Tuning a helical minibinder against a TolC family protein

The starting design is a 77-residue minibinder that lays its second and third helices along a helical stretch of a TolC family protein from Thermoclostridium stercorarium. All the structures and binding outcomes here come from computation, and none has been measured.

The target: MKKKVYEFEKAKKDLYDAETDLEVSIRNAYNELLTASDALDLALRREELENSRFKTLEIKYNAGVISRRDMIDTEISLLARRQATLEAICDFNIKNDVLRNLIEFE

The starting binder: MSIISKAIKEVEIKFDEDDDEDEQQKIARELLKDFDNLMVSITKAALSGGTMADLKTQSEIIKILIELLKRIVEEEK

In silico complex, binder last:
């Protein structure tokens, strides 16, 4: 009799502890997703600014005002920003999948 | 062989130490256009739910290719 009551109360505590651990995991995954989202927004803004700079220098290049070397440097800089954006997209999607797996149980 | 591995080999094949600076710059601009097309393709795959670990690796390889091309064009600046 007392052993059955103890086992029942232990099972209830174990369930409560597991639910609490899941809640902590969800909060942590959500915070990581917010951080990844902010990093992606920053990368997109930096890429947009670099694209505007690229378009200005492209006009100067076509007018013969800057060298082919200068144009190549600008093309490299823009591609580096696009690569940083792609990395941020991948990181955001990874964090999103972690959160989805914790709350959706597919 | 991945698209990125083919791009690495293409860079190695196209640059010849005997080419003059103008020919190397022309080749570099052509390769930069190819890298941009690859980047667009990888970005589209990332937005469509591809395998993120593979796409992130391909992105890092593109970063290496961009840096290699920058060093070749700059000549040891």
């Amino acid at each position: 009799m007392k052993k059955k009551v103890y086992e029942f109360e232990k099972a209830k505590k174990d369930l409560y502890d597991a639910e609490t651990d899941l809640e902590v995991s969800i909060r942590n995954a959500y915070n990581e997703l917010l951080t990844a989202s902010d990093a992606l927004d920053l990368a997109l803004r930096r890429e947009e600014l670099e694209n505007s700079r690229f378009k200005t220098l492209e006009i100067k290049y076509n007018a013969g005002v800057i060298s082919r070397r200068d144009m190549i440097d600008t093309e490299i800089s823009l591609l580096a920003r696009r690569q940083a954006t792609l990395e941020a997209i991948c990181d955001f999607n990874i964090k999103n999948d972690v959160l989805r797996n914790l709350i959706e149980f597919e | 062989m991945s698209i990125i591995s083919k791009a690495i080999k293409e860079v190695e094949i196209k640059f010849d130490e005997d080419d003059d600076e103008d020919e190397q710059q022309k080749i570099a601009r052509e390769l930069l256009k190819d890298f941009d097309n690859l980047m667009v393709s990888i970005t589209k795959a990332a937005l469509s739910g591809g395998t993120m670990a593979d796409l992130k690796t391909q992105s890092e390889i593109i970063k290496i290719l961009i840096e290699l091309l920058k060093r070749i064009v700059e000549e040891e600046k």

At one end of the interface, the binder's Glu21 and Asp22 form salt bridges with the target's Arg69 and Arg68. Through the middle, the binder covers a hydrophobic stripe made of the target's Ile72, Ile76, Leu79 and Leu86. At the far end, its Met52 and Lys56 reach the target around Cys90. Each variant changes the binder and is compared with the best design so far.

The first swap is V73L, late in the third helix, where valine makes a backbone hydrogen bond to the target's Arg69. Predicted affinity is higher, and Leu73 is carried forward. The hydrogen bond stays, and the binder's Glu74 no longer sits close to the like charge of the target's Asp73. That relief may help, as may leucine's greater preference for helices.

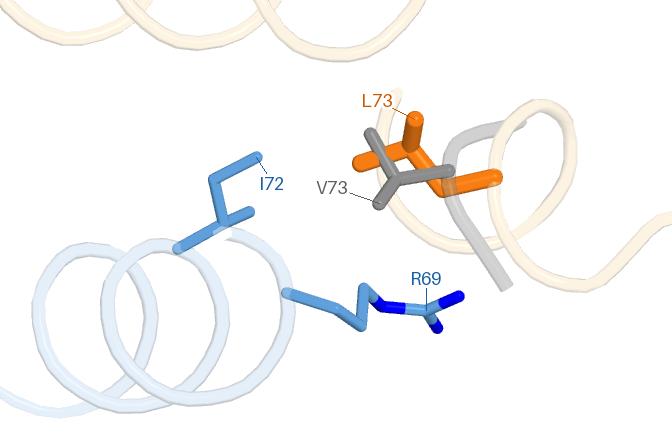
V73L beside the target's Arg69 and Ile72, with the old side chain in gray, the new one in orange and target residues in blue. In every panel, a dashed line is a polar contact in that particular model; only those that persist from model to model count as bonds in the text.

L32F changes a second-helix leucine that rests on the target's Ile76. The swap is predicted to weaken binding. The ring touches the target's Phe54, Glu75 and Leu79 instead, while the distant salt bridge from binder Lys56 to target Asp91 disappears. The extra bulk may shift how the whole binder sits.

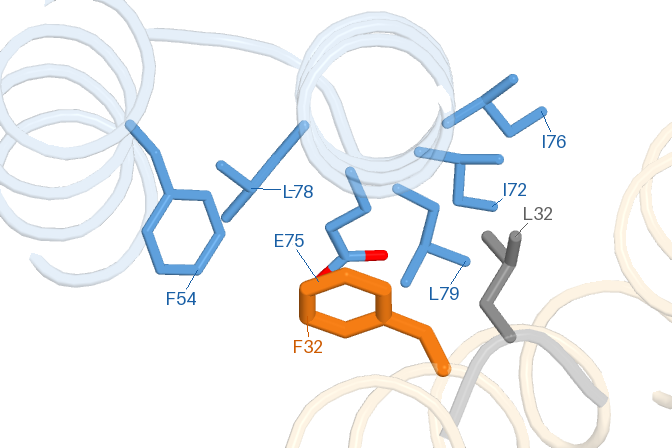
L32F with the target's Phe54, Glu75, Ile76 and Leu79.

Next come M39V and M52P. Met39 lies against the target's Arg82, Gln83 and Leu86, and Met52, at the start of the third helix, against its Cys90, Asn93 and Ile94. The pair is predicted to be advantageous, and both are kept. Val39 contacts the target's Leu79 and Arg82, and Pro52 retains Asn93 and Ile94. Compact side chains may let the helices settle closer, and proline often suits a helix's first turn, but the two contributions cannot be separated.

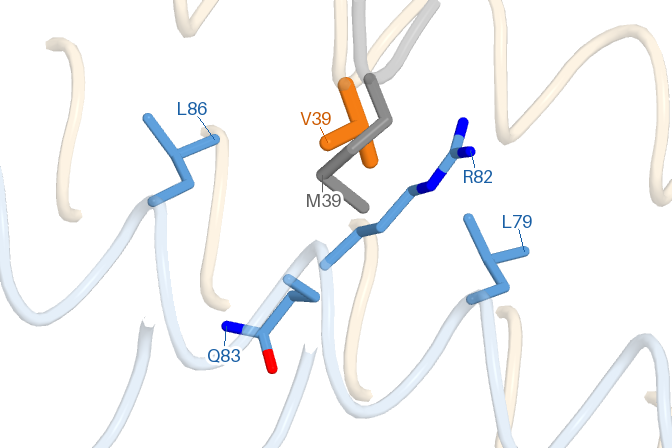
M39V with the target's Leu79, Arg82, Gln83 and Leu86.

Another variant combines Q25M, K26F and L73N. Gln25 hydrogen-bonds to the target's Arg68 and touches its Ile72, Lys26 grazes Arg68, and Leu73 has its backbone bond to Arg69. Predicted affinity is much lower. Met25 keeps the packing without the hydrogen bond, Phe26 finds no steady partner, and Asn73 adds a hydrogen bond to the target's Asp73. A polar asparagine against the target's Ile72 and Ile76 may be costly, though any of the three swaps could contribute.

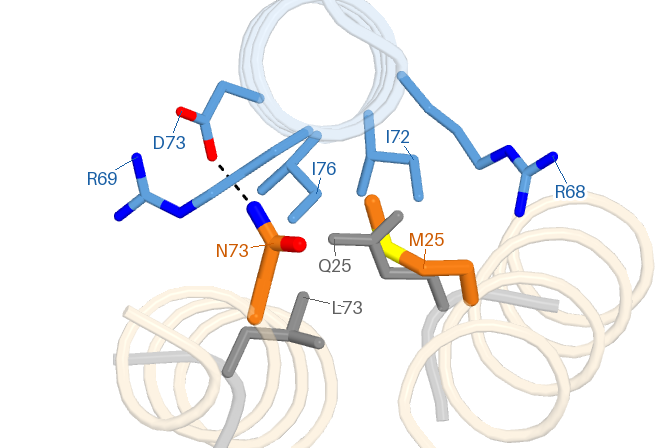
Q25M and L73N with the target's Arg68, Arg69, Ile72, Asp73 and Ile76.

T43W replaces a second-helix threonine that only brushes the target's Leu86 and Ile89. This is predicted to be damaging. Tryptophan does pack on both, but the binder's Val39, Ala46 and Leu47 each lose a contact, suggesting that the ring props the helix away from the target.

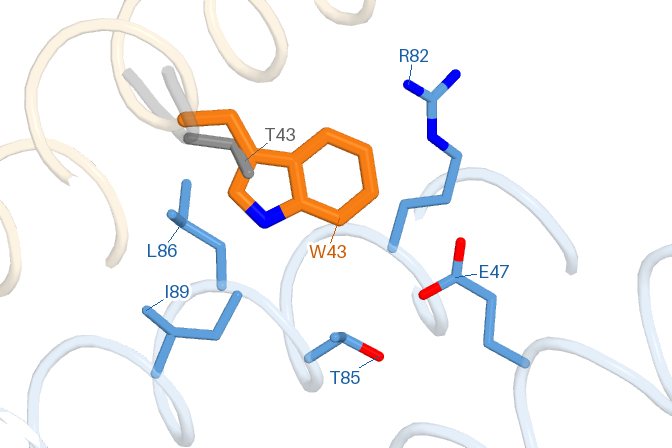
T43W with the target's Arg82, Leu86 and Ile89.

K56R and L73I alter opposite ends of the third helix. Lys56 lies along the target's Cys90 and Asp91, with a salt bridge to the latter, and Leu73 bonds to its Arg69. Together they lower predicted affinity. Arg56 preserves the bridge but loses the packing, while Ile73 adds contacts with the target's Arg69 and Ile72. The lost packing could be responsible, as could isoleucine's branching near the backbone, which it shares with the original valine.

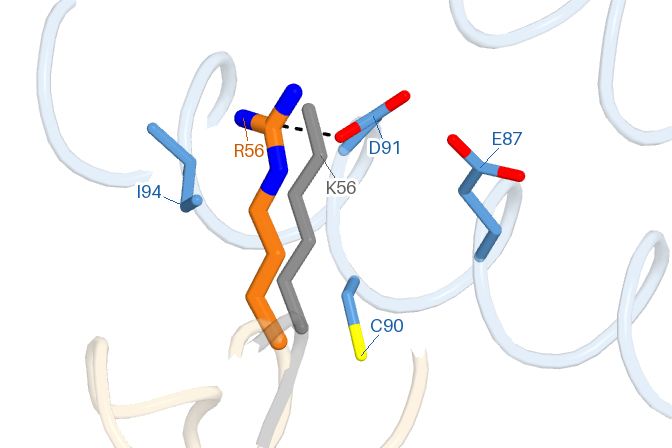
K56R with the target's Glu87, Cys90, Asp91 and Ile94.

R29Q, I42L and S59A arrive together. Arg29 touches the target's Arg68 and Ile72 and forms a salt bridge with its Glu75. Ile42 and Ser59 both meet the target's Leu86, and the serine also hydrogen-bonds to its Gln83. The trio is predicted to strengthen binding and joins the best design so far. The packing survives, although the salt bridge and the serine's side-chain bond are gone. Removing a positive charge beside the target's Arg68 may help, and leucine and alanine both favor helices, but no one swap can claim the gain.

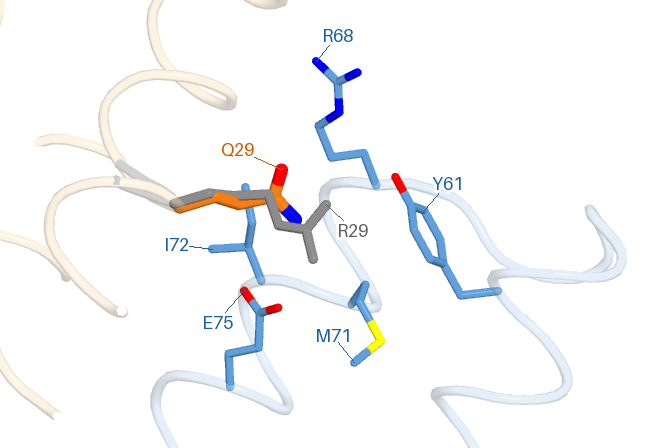
R29Q with the target's Tyr61, Arg68, Ile72 and Glu75.

In A28Y, the old alanine makes only glancing contact with the target's Ile72. Predicted affinity is lower with tyrosine. The ring scarcely reaches Ile72 either, so it adds bulk without a partner, and the contacts offer no clear reason for the drop.

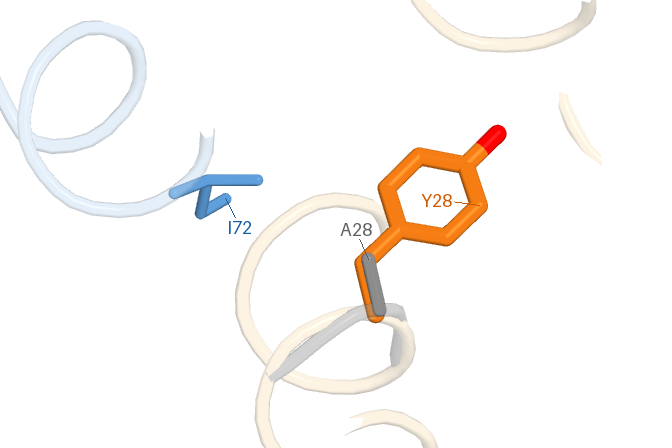
A28Y beside the target's Ile72.

A59Q and L73A follow. Ala59 sits on the target's Leu86 with a backbone bond to its Gln83, and Leu73 has its bond to Arg69. The combination is predicted to be very damaging. Ala73 keeps its bond, but Gln59 trades both of alanine's partners for the target's Glu87, and the binder's Pro52 and Lys56 lose packing. A longer side chain at 59 may lift this end of the helix, though shrinking residue 73 could also matter.

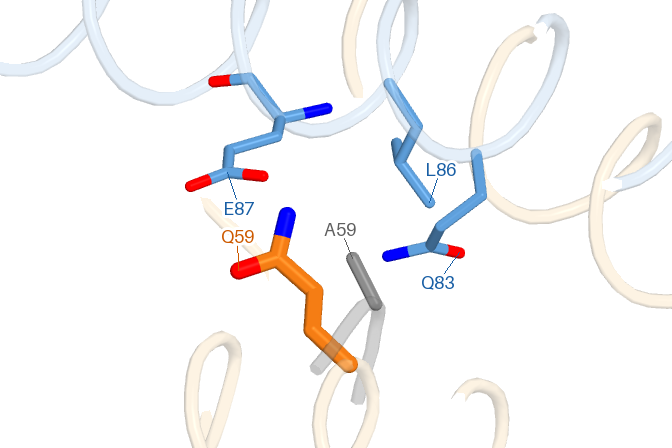
A59Q with the target's Gln83, Leu86 and Glu87.

K26I, L32Y and L55K replace a lysine lying on the target's Arg68, the leucine on its Ile76 and a leucine at the fringe of its Cys90. Predicted affinity falls sharply. The binder has no reliable modelled placement, so its new contacts cannot be read. Tyr32 is a plausible suspect given the result with phenylalanine, but it is not tested alone.

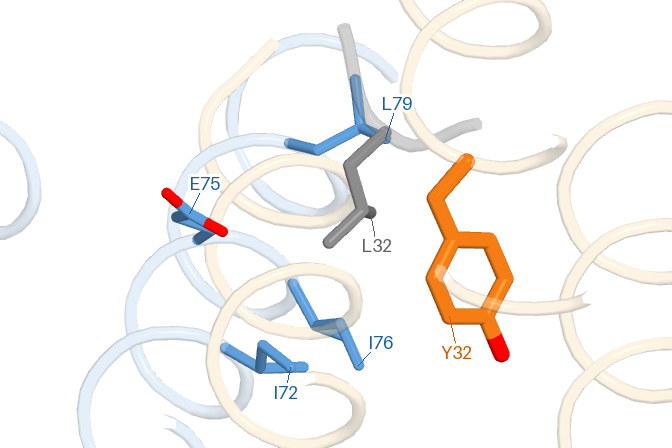
L32Y, with the variant laid onto the earlier design's pose, near the target's Ile72, Glu75, Ile76 and Leu79.

A53W, A59Y and K63Y all lie in the third helix. Ala53 skims the target's Ile94, Ala59 meets its Gln83 and Leu86, and Lys63 rests on Gln83. These swaps are predicted to weaken binding. Trp53 has no lasting contact, and Tyr63 hardly reaches Gln83. Tyr59 spreads over the target's Leu86, Glu87 and Cys90, but the binder's Pro52 and Lys56 again lose packing, which hints at crowding.

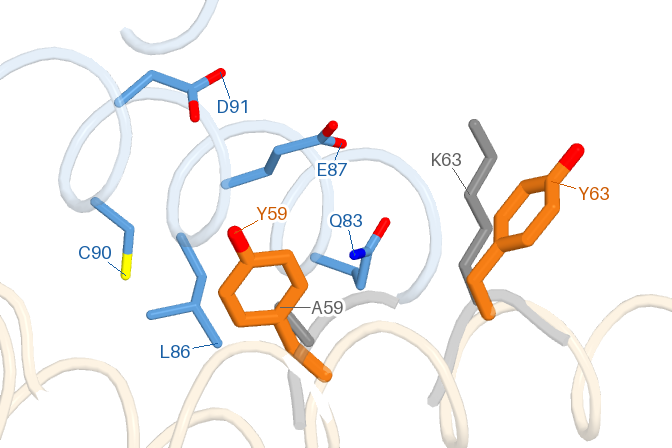
A59Y and K63Y with the target's Gln83, Leu86, Glu87 and Cys90.

A46L changes an alanine late in the second helix whose backbone hydrogen-bonds to the target's Asn93. The result is lower predicted affinity. Leucine reaches the target's Ile89 and Cys90, but the hydrogen bond goes, along with contacts from the binder's Val39 and Leu47. Alanine's small size probably allows a closer approach.

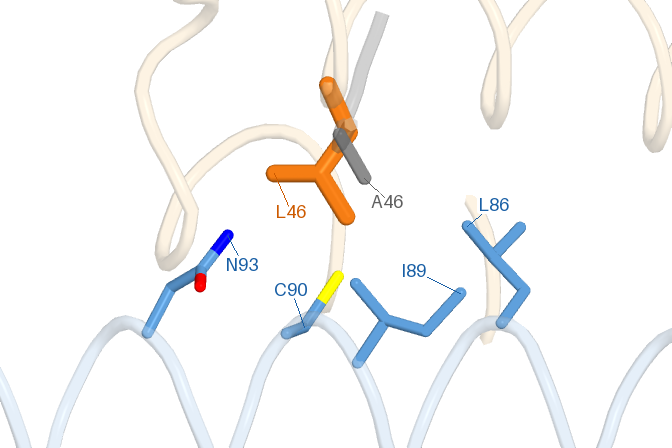
A46L with the target's Leu86, Ile89, Cys90 and Asn93.

Then come K56G, L73N and E74S. Lys56 runs along the target's Glu87, Cys90 and Asp91, bridging to the last, while Leu73 bonds to its Arg69 and Glu74 just skirts it. Binding is predicted to weaken greatly. Gly56 gives up the bridge and nearly all the packing, Asn73 again bonds to the target's Asp73, and Ser74 stays peripheral. Glycine and asparagine are both poor helix formers, which may compound the lost contacts.

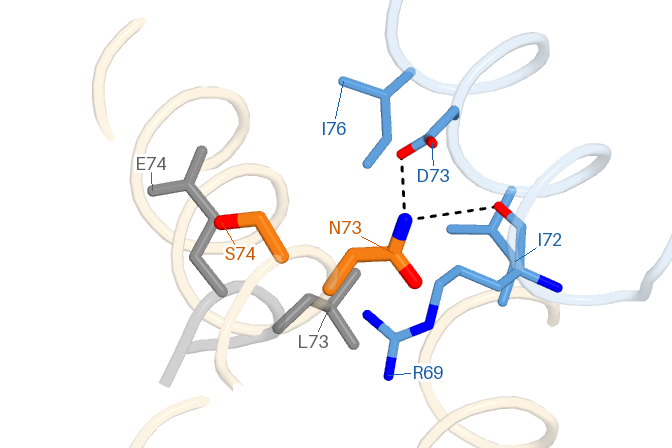
L73N and E74S with the target's Arg69, Ile72, Asp73 and Ile76.

P52S replaces the proline that touches the target's Asn93 and Ile94. The swap is predicted to be tolerated, with no clear gain, so proline stays. Serine makes no steady contact, which suggests that this packing contributes little.

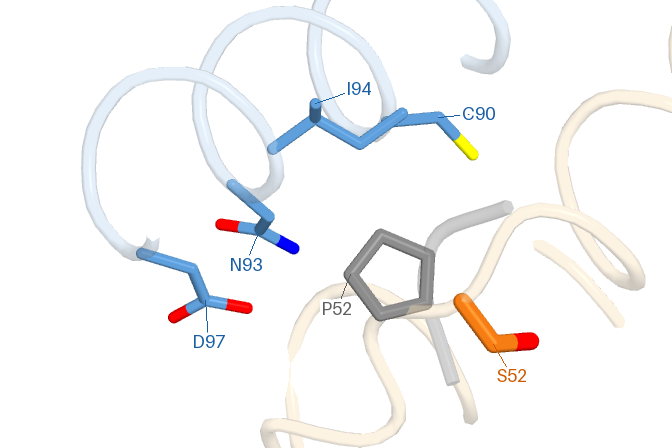
P52S with the target's Cys90, Asn93, Ile94 and Asp97.

With L42T, the leucine being replaced lies against the target's Leu86. Predicted affinity is about the same, and leucine is retained. Threonine still touches Leu86, so a smaller side chain appears sufficient.

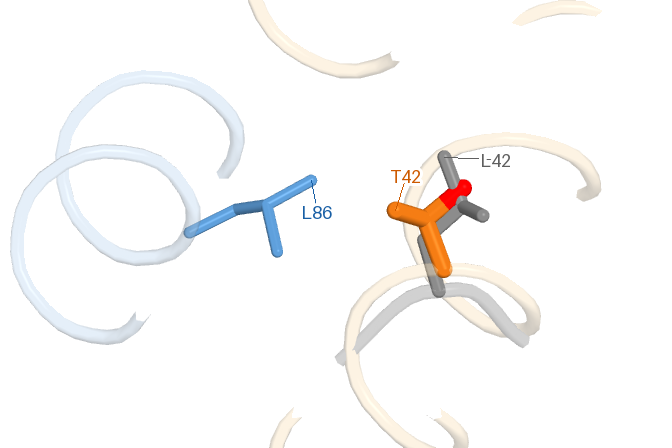
L42T beside the target's Leu86.

Q25D changes a glutamine that contacts the target's Arg68, Arg69 and Ile72. Predicted binding is essentially unchanged, and the swap is not adopted. Asp25 and the binder's Glu21 gain salt bridges to the target's Arg69, but the binder's Asp22 loses its bonds to Arg68. The gains and losses may cancel.

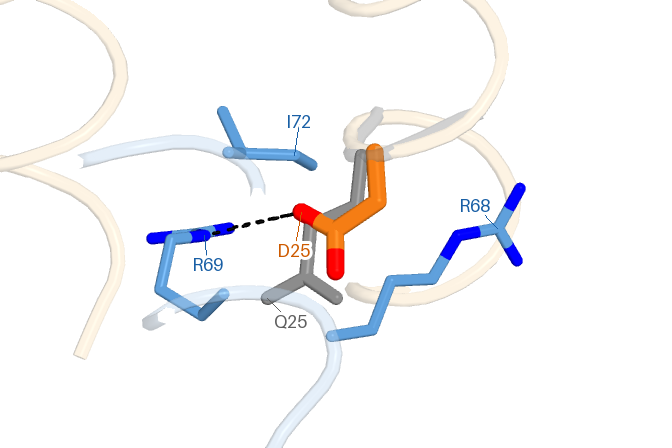
Q25D with the target's Arg68, Arg69 and Ile72.

The best design overall carries R29Q, M39V, I42L, M52P, S59A and V73L. Its interface is confidently modelled, and its predicted affinity is much higher than that of the starting design.

The final binder: MSIISKAIKEVEIKFDEDDDEDEQQKIAQELLKDFDNLVVSLTKAALSGGTPADLKTQAEIIKILIELLKRILEEEK

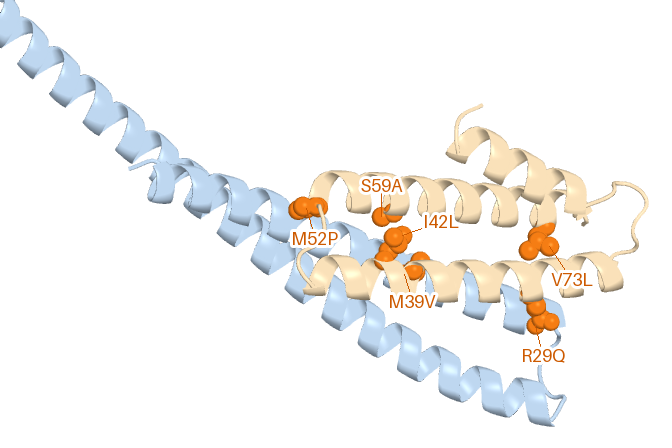
The final complex, with the target in pale blue, the binder in pale orange and the side chains that differ from the start as orange spheres.

Against this target, the predictions favor close-fitting, mostly modest hydrophobic side chains along the central stripe: binder Leu32 on target Ile76, binder Phe35, Val39 and Ile66 on target Leu79, and binder Leu42 and Ala59 on target Leu86. Around that core, the favored design pairs its Asp22, Asp36 and Lys56 with the target's Arg68, Arg82 and Asp91. Binder position 46 does better with alanine than leucine, and position 73 with leucine than valine. Neutral glutamine at 29 and alanine at 59 are also favored, though only as part of a group, while positions 25, 42 and 52 allow some latitude.

The predictions chiefly disfavor added bulk. Aromatic rings at binder positions 28, 32 and 43 each lower predicted affinity on their own, and every variant that enlarges Ala59 or replaces Lys56 or Leu73 also fares worse, although always alongside other swaps. A new contact seems worth having only if it leaves the rest of the two helices seated.